Student: The target is a DUF2285 domain-containing protein from Sphingomonadaceae: MPCTVFEVRRLAPEASVATRYDQQHFVTYARLLSAERAGADWREAASSILLCDVDRDPDGSRQCWESHLARAHWVVGA

The starting nanobody is: EVQLVESGGGLVQAGGSLRLSCVASGITISDSLLAWYRQPPGNERDWVATISPRGIFYADSVKGRFTVSRDNAKNTLYLQMNSLEPEDTATYYCWDIFRNIWGQGTLVTVSS

Predicted complex (target, then binder):
Amino acid sequence: MPCTVFEVRRLAPEASVATRYDQQHFVTYARLLSAERAGADWREAASSILLCDVDRDPDGSRQCWESHLARAHWVVGA
Amino acid sequence: EVQLVESGGGLVQAGGSLRLSCVASGITISDSLLAWYRQPPGNERDWVATISPRGIFYADSVKGRFTVSRDNAKNTLYLQMNSLEPEDTATYYCWDIFRNIWGQGTLVTVSS
């Protein structure tokens, strides 16, 4: 299985169709949704799944987490 | 516990069609993020298509020729492959992205 770590942007796409970025990050989206269902703290999800430096940039990390989680929900239709 | 089993592969002439099946157990496919990938001989696995409750997404190389569908009553994901080309020769896998579980694959050989 090819396993390339794709770069996480600060903001996920807002397009009305799936993008190449989405295709590259379906696993990331699934992990975010699983963490949400498990009640995980957003700081833990941002740092471990999105690889954000929450301590250095808490506002940017929150924005990154929110945008990607919203996109994950859009992709799965929830 | 969670299992995905692909079937329907075989030898087909260029221009022909095949339908692959992926039977799931231990999950409900209507609530899952599932994908088809393929691995050509001697190459890495390539994305083919993804199905979610939101919709179905295809790689450019297969768009218009391949169609994904599902039968929720049978808990089965299908890949209808039309206008097959020798470059479509590969082992085809279904993948549960949420659980990171792969099927064993089914071989499709397209002869010219």

Tutor: Every structure and binding outcome here is computed, not measured.

Student: Numbering sequentially along each chain, which binds more strongly, the nanobody with S52M in CDR2 or the starting design?

Tutor: Neither; they look equivalent in the predictions. The start has no reliable pose, whereas M52 rests against target A18, F26 and V75, but these contacts bring no clear gain. The start remains the template, our best design so far.

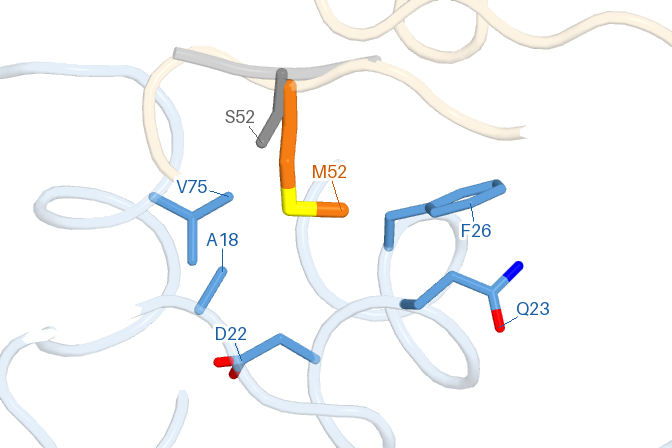
S52M near target A18, D22, Q23, F26 and V75, with the old binder laid onto the new pose (old side chain gray, new orange, target blue). Only one of the repeated predictions is pictured each time, with dashes for its possible hydrogen bonds; a bond that most other predictions lack is treated as absent in the text.

Student: Do S32T, P53K and G55A together favour or disfavour binding?

Tutor: They strongly favour predicted binding, and this variant becomes the template. A defined pose appears, with K53 making a backbone-to-backbone hydrogen bond to target V76 and touching G77. A55 grazes target A18 and V75, while T32 in CDR1 has no lasting contact. Proline lacks a backbone NH, so replacing it may help CDR2 pair with the target's backbone, though no mutation is isolated here.

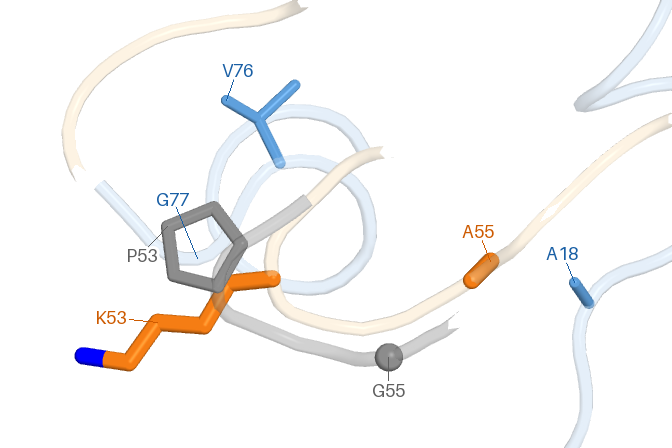
P53K and G55A beside target A18, V76 and G77.

Student: I only have budget for improvements. Does S52W with K53I and R54M qualify?

Tutor: It doesn't; predicted binding falls sharply. In the template, S52, K53 and R54 hydrogen-bond to the backbone of target V75, V76 and W74, respectively. With bulky hydrophobic residues along this stretch, no reliable pose remains, perhaps because they crowd that close pairing.

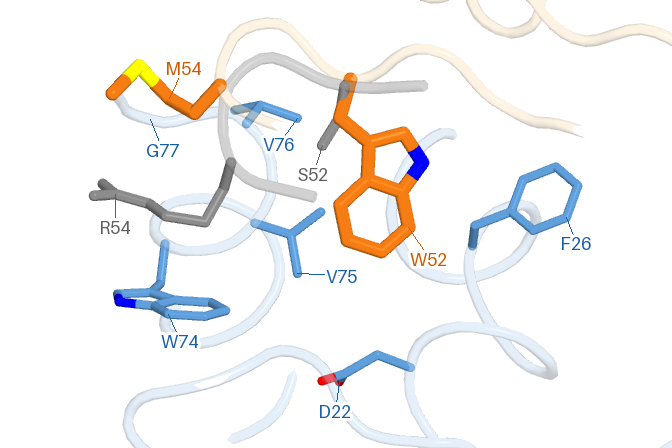
S52W and R54M with target D22, F26 and W74 through G77.

Student: How does S52A rank against the template?

Tutor: The variant is predicted to be stronger and becomes the template. Alanine gives up serine's hydrogen bond to target V75 and packs against that valine instead. Binder K53 gains a backbone bond to V75 and contact with V76, and binder F98 reaches target R37. A small nonpolar residue may let the loop settle more snugly.

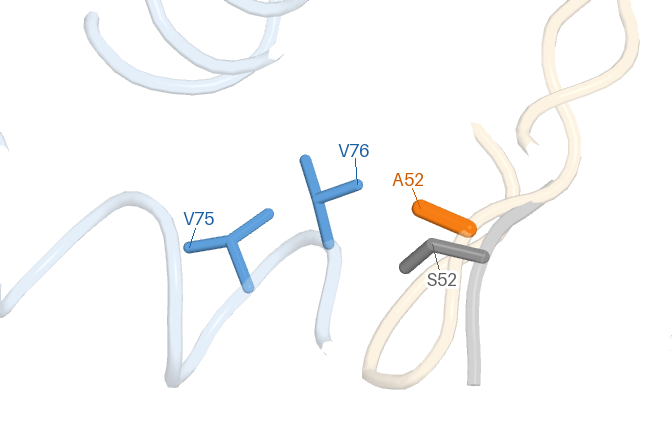
S52A next to target V75 and V76.

Student: Does R54F help or hurt?

Tutor: It hurts predicted binding badly. R54 lies against target W74 and V75 and hydrogen-bonds to the backbone of both. Phenylalanine keeps only the packing on W74, and neighbouring K53 loses its bond to target V75. An aromatic ring seems a poor substitute for that polar network.

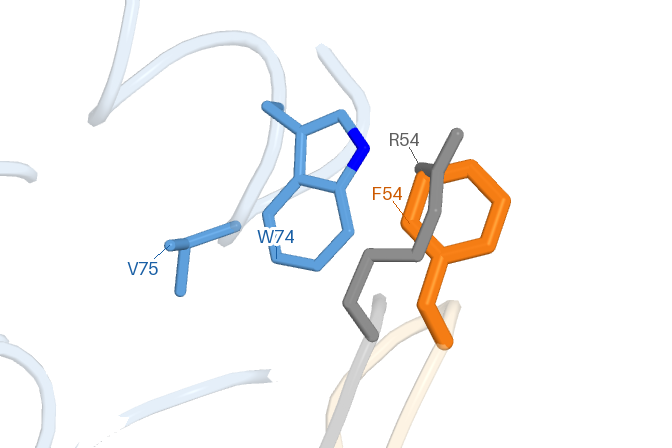
R54F beside target W74 and V75.

Student: Would F57M, Y58Q and W95D earn a place in my budget?

Tutor: No, modelled binding goes down, and the pose shifts. W95 in CDR3 covers target M1, P2 and V27, a nonpolar patch where aspartate finds no steady contact. M57 keeps target Q23 and gains F26 but loses A18, D22 and V75, while Q58 loses a light touch on Q23. New contacts elsewhere apparently fail to compensate.

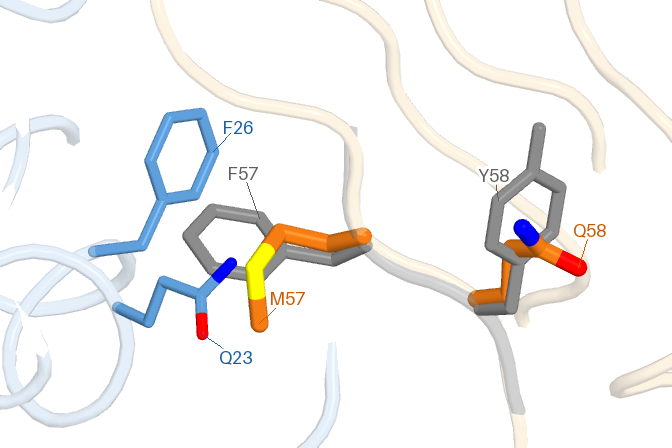
F57M and Y58Q near target Q23 and F26, with the old binder laid onto the new pose.

Student: Which is stronger, the template or the variant with L33F, T50N and R54Y?

Tutor: The template, by a wide predicted margin. The variant has no dependable pose. Binder L33 and T50 both sit against target F26, where extra bulk or polarity may fit poorly. Tyrosine at 54 also echoes R54F, but the effects can't be separated.

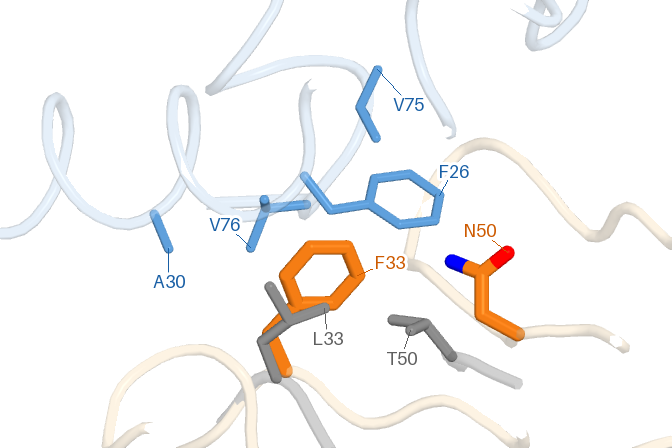
L33F and T50N with target F26, A30, V75 and V76.

Student: Is K53W with R54V and N100W favourable?

Tutor: It is predicted to be strongly unfavourable. The backbone pairing with target V75 survives, but valine has no polar side chain, and the bond to target W74 disappears. Position 100 trades target M1 for V27, and binder L33 leaves target F26. Any of these could contribute.

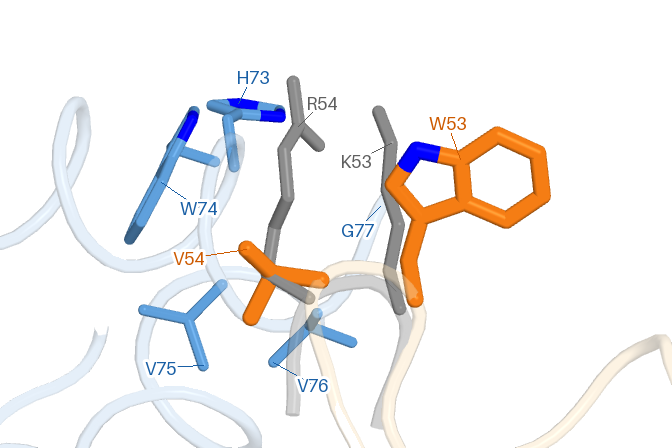
K53W and R54V along target H73 through G77.

Student: Do T50W, R54S and W95Y qualify as an improvement?

Tutor: They don't; computed binding drops steeply. S54 preserves arginine's contacts, and W50 touches target V27 as well as F26. However, Y95 loses target M1, P2 and V27, and binder W47 comes off F26. That lost packing is a plausible cause.

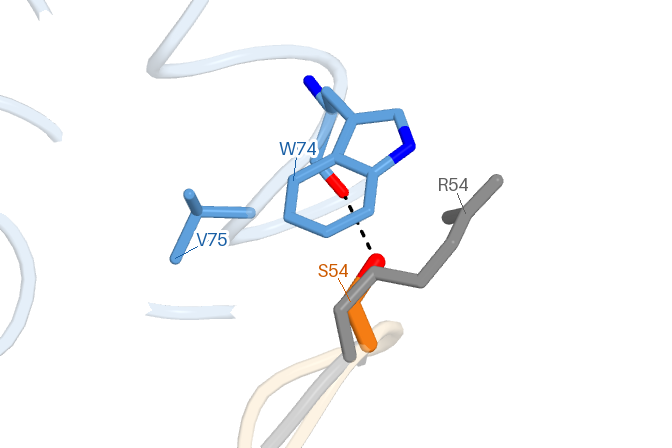
R54S against target W74 and V75.

Student: How does the binder's L33V compare with the template?

Tutor: The template is expected to bind more strongly. Leucine in CDR1 spans target F26 and V76, while the shorter valine reaches only V76. Binder A52 and R54 also lose packing against target V75. Reach seems to matter here.

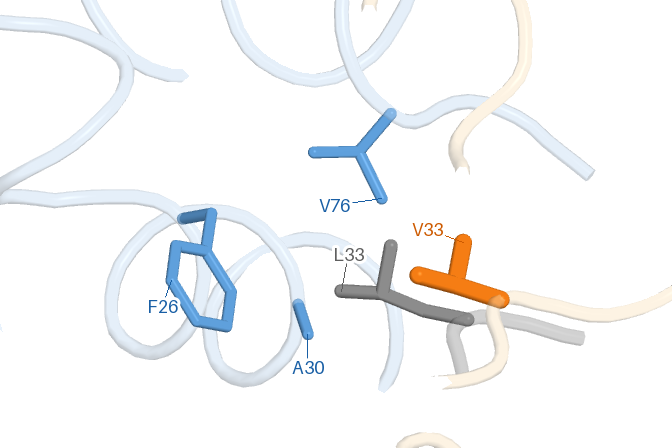
Binder L33V near target F26, A30 and V76.

Student: What do A52F, F57H and F98D do to binding?

Tutor: They heavily disfavour it in the predictions, leaving no trustworthy pose. In the template, A52 fits against target V75, F57 covers A18, D22, Q23 and V75, and F98 meets target A30, L33, R37, V76 and A78. Bulk at 52, polarity at 57 or charge at 98 could each upset this largely nonpolar packing.

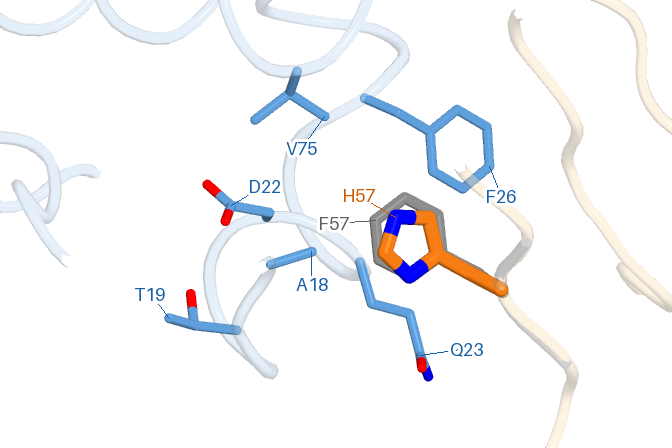
F57H near target A18, T19, D22, Q23, F26 and V75, with the variant laid onto the earlier design's pose.

Student: Is L33M with I97A and F98L worth my budget?

Tutor: It is; predicted binding goes up, making this the template. M33 keeps target F26 and V76 and adds A30, while A97 withdraws from F26. L98 retains target A30, L33 and V76, gives up R37 and A78, and gains a backbone hydrogen bond to S34. The residues may fit this helix better as a set, so none gets sole credit.

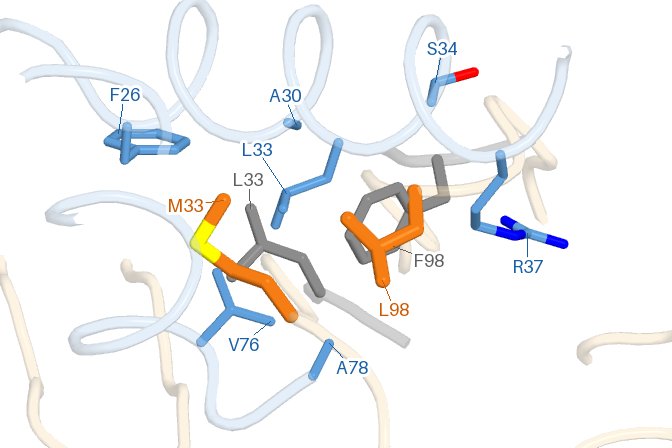
Binder F98L and L33M with target F26, A30, L33, S34, R37, V76 and A78.

Student: Where does R54S with L98P and R99E rank?

Tutor: Far below the template in predicted binding, with no convincing pose. Glutamate might seem suited to nearby target R37, but proline constrains the backbone just where L98 bonds to target S34. R54S also recurs from another poor variant, so the cause is uncertain.

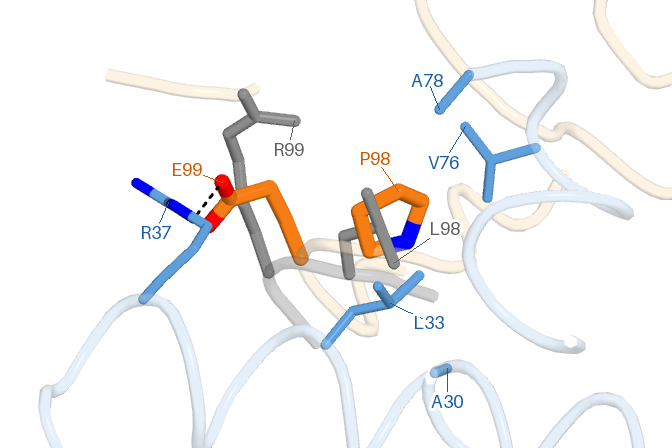
L98P and R99E near target A30, L33, R37, V76 and A78.

Student: Does R99K favour or disfavour binding?

Tutor: It is predicted to do neither, so the template stays. R99 sits near the like-charged target R37, whereas lysine has no steady partner. Elsewhere, target R20 gains a salt bridge with binder D60 but also a like-charged neighbour in binder K63. These effects may be small or may cancel.

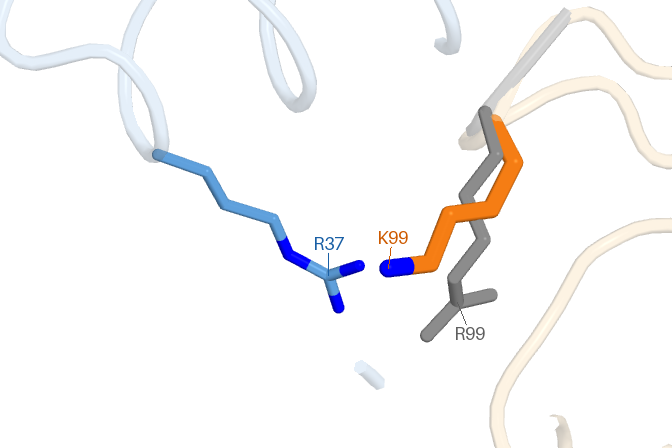
R99K beside target R37.

Student: Do K53R, R54N and N100D make the cut?

Tutor: They don't; modelled binding is flat. N54 reproduces arginine's bonds and packing with target W74 and V75, suggesting that positive charge there is dispensable. R53 bonds to the backbone of target G77 instead of V75 and V76, and D100 lets go of target M1.

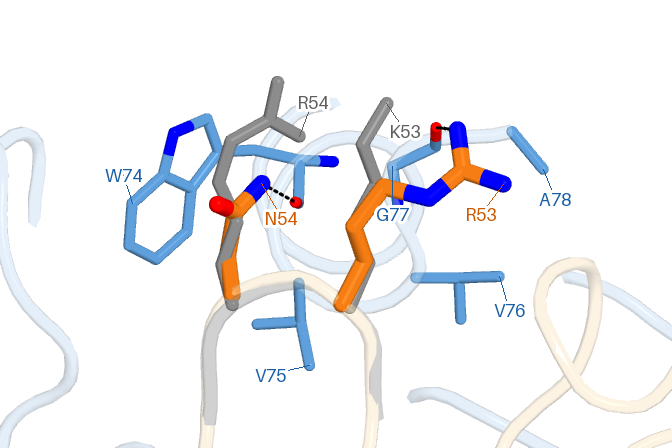
R54N and K53R along target W74 through A78.

Student: Which binds more strongly, W95Y alone or the template?

Tutor: The template, according to the predictions. Tyrosine loses tryptophan's contacts with target M1, P2 and V27. Binder Y37 also loses target P2, and binder M33 loses A30. The larger ring system probably bridges this patch better.

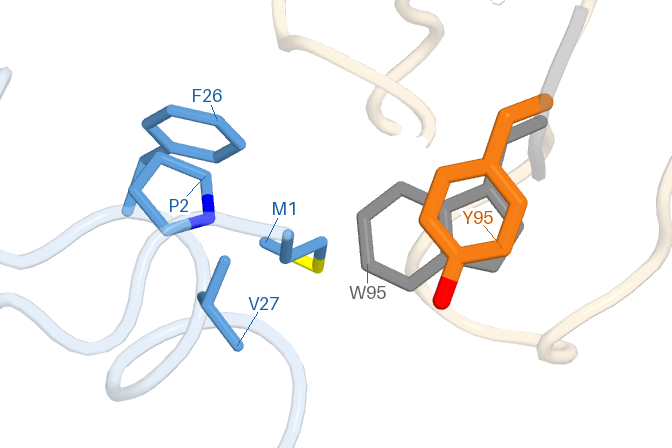
W95Y with target M1, P2, F26 and V27.

Student: Does N100D by itself help or hinder?

Tutor: Neither; predicted binding holds level, and the template stays. N100 touches target M1 and hydrogen-bonds to its backbone. Aspartate loses both interactions, so they appear to contribute little.

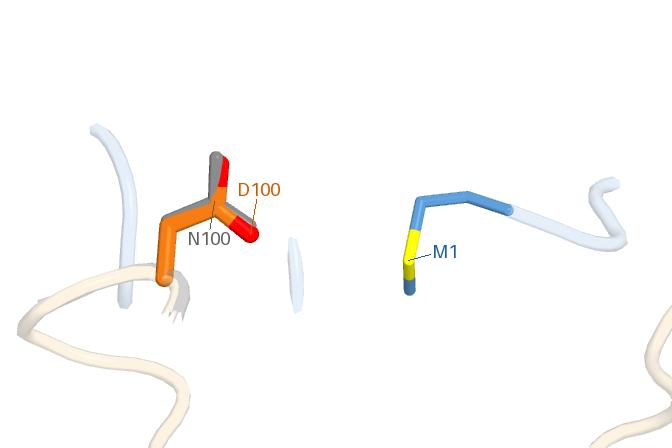
N100D near target M1.

Student: Should I spend on I29V with R54N and A97L?

Tutor: No, computed binding is about the same. Position 29 has no steady target contact either way, and N54 again preserves arginine's interactions. L97 gains packing on target F26, V27 and A30, but binder W95 loses M1 and V27, and binder M33 loses A30. Leucine may simply take over surface from its neighbours.

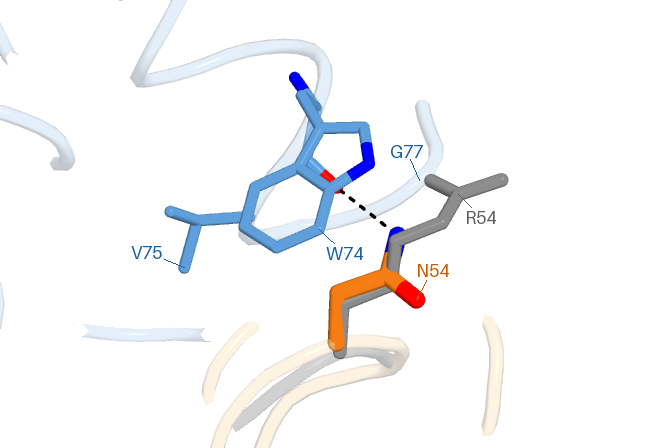
R54N beside target W74, V75 and G77.

Student: How do T32W, M33S and A97L rank against the template?

Tutor: The template has stronger predicted binding. W32 finds no stable contact, and L97 meets target F26 and A30. S33 hydrogen-bonds to the backbone of target V76 but gives up methionine's packing on F26, A30 and V76. As with L33V, shortening this side chain may be costly, though here it isn't isolated.

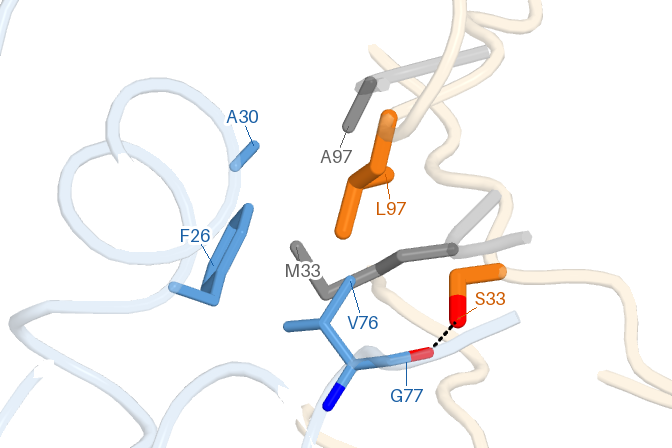
M33S and A97L with target F26, A30, V76 and G77.

Student: Which design comes out best overall?

Tutor: The one carrying S32T, L33M, S52A, P53K, G55A, I97A and F98L. It has a confidently modelled interface and is predicted to bind far better than the start: EVQLVESGGGLVQAGGSLRLSCVASGITISDTMLAWYRQPPGNERDWVATIAKRAIFYADSVKGRFTVSRDNAKNTLYLQMNSLEPEDTATYYCWDALRNIWGQGTLVTVSS

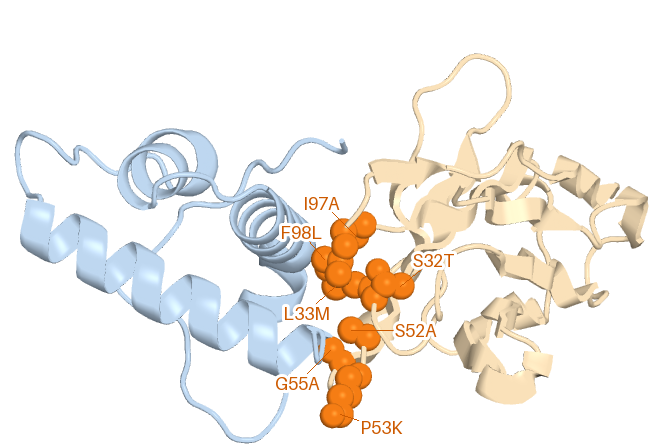
The whole final complex, with the target pale blue, the binder pale orange and side chains that differ from the start as orange spheres.

Student: So what does this target want from a binder?

Tutor: The predictions favour a CDR2 that hydrogen-bonds along the backbone of target W74 to V76. That goes with a small alanine at binder position 52, lysine or arginine in place of proline at 53, and arginine or asparagine at 54.

They also favour nonpolar cover for the target helix around F26 and A30: a long side chain such as methionine at binder position 33, leucine at 98, and W47, T50 and F57 alongside. Tryptophan at 95 suits target M1, P2 and V27, while binder positions 99 and 100 tolerate conservative mutations.

They disfavour an aromatic residue at 54, a shorter side chain at 33 and a smaller ring at 95. Bulky aromatics at 52 and aspartate or proline at 98 also look risky, although that evidence comes only from combined mutations.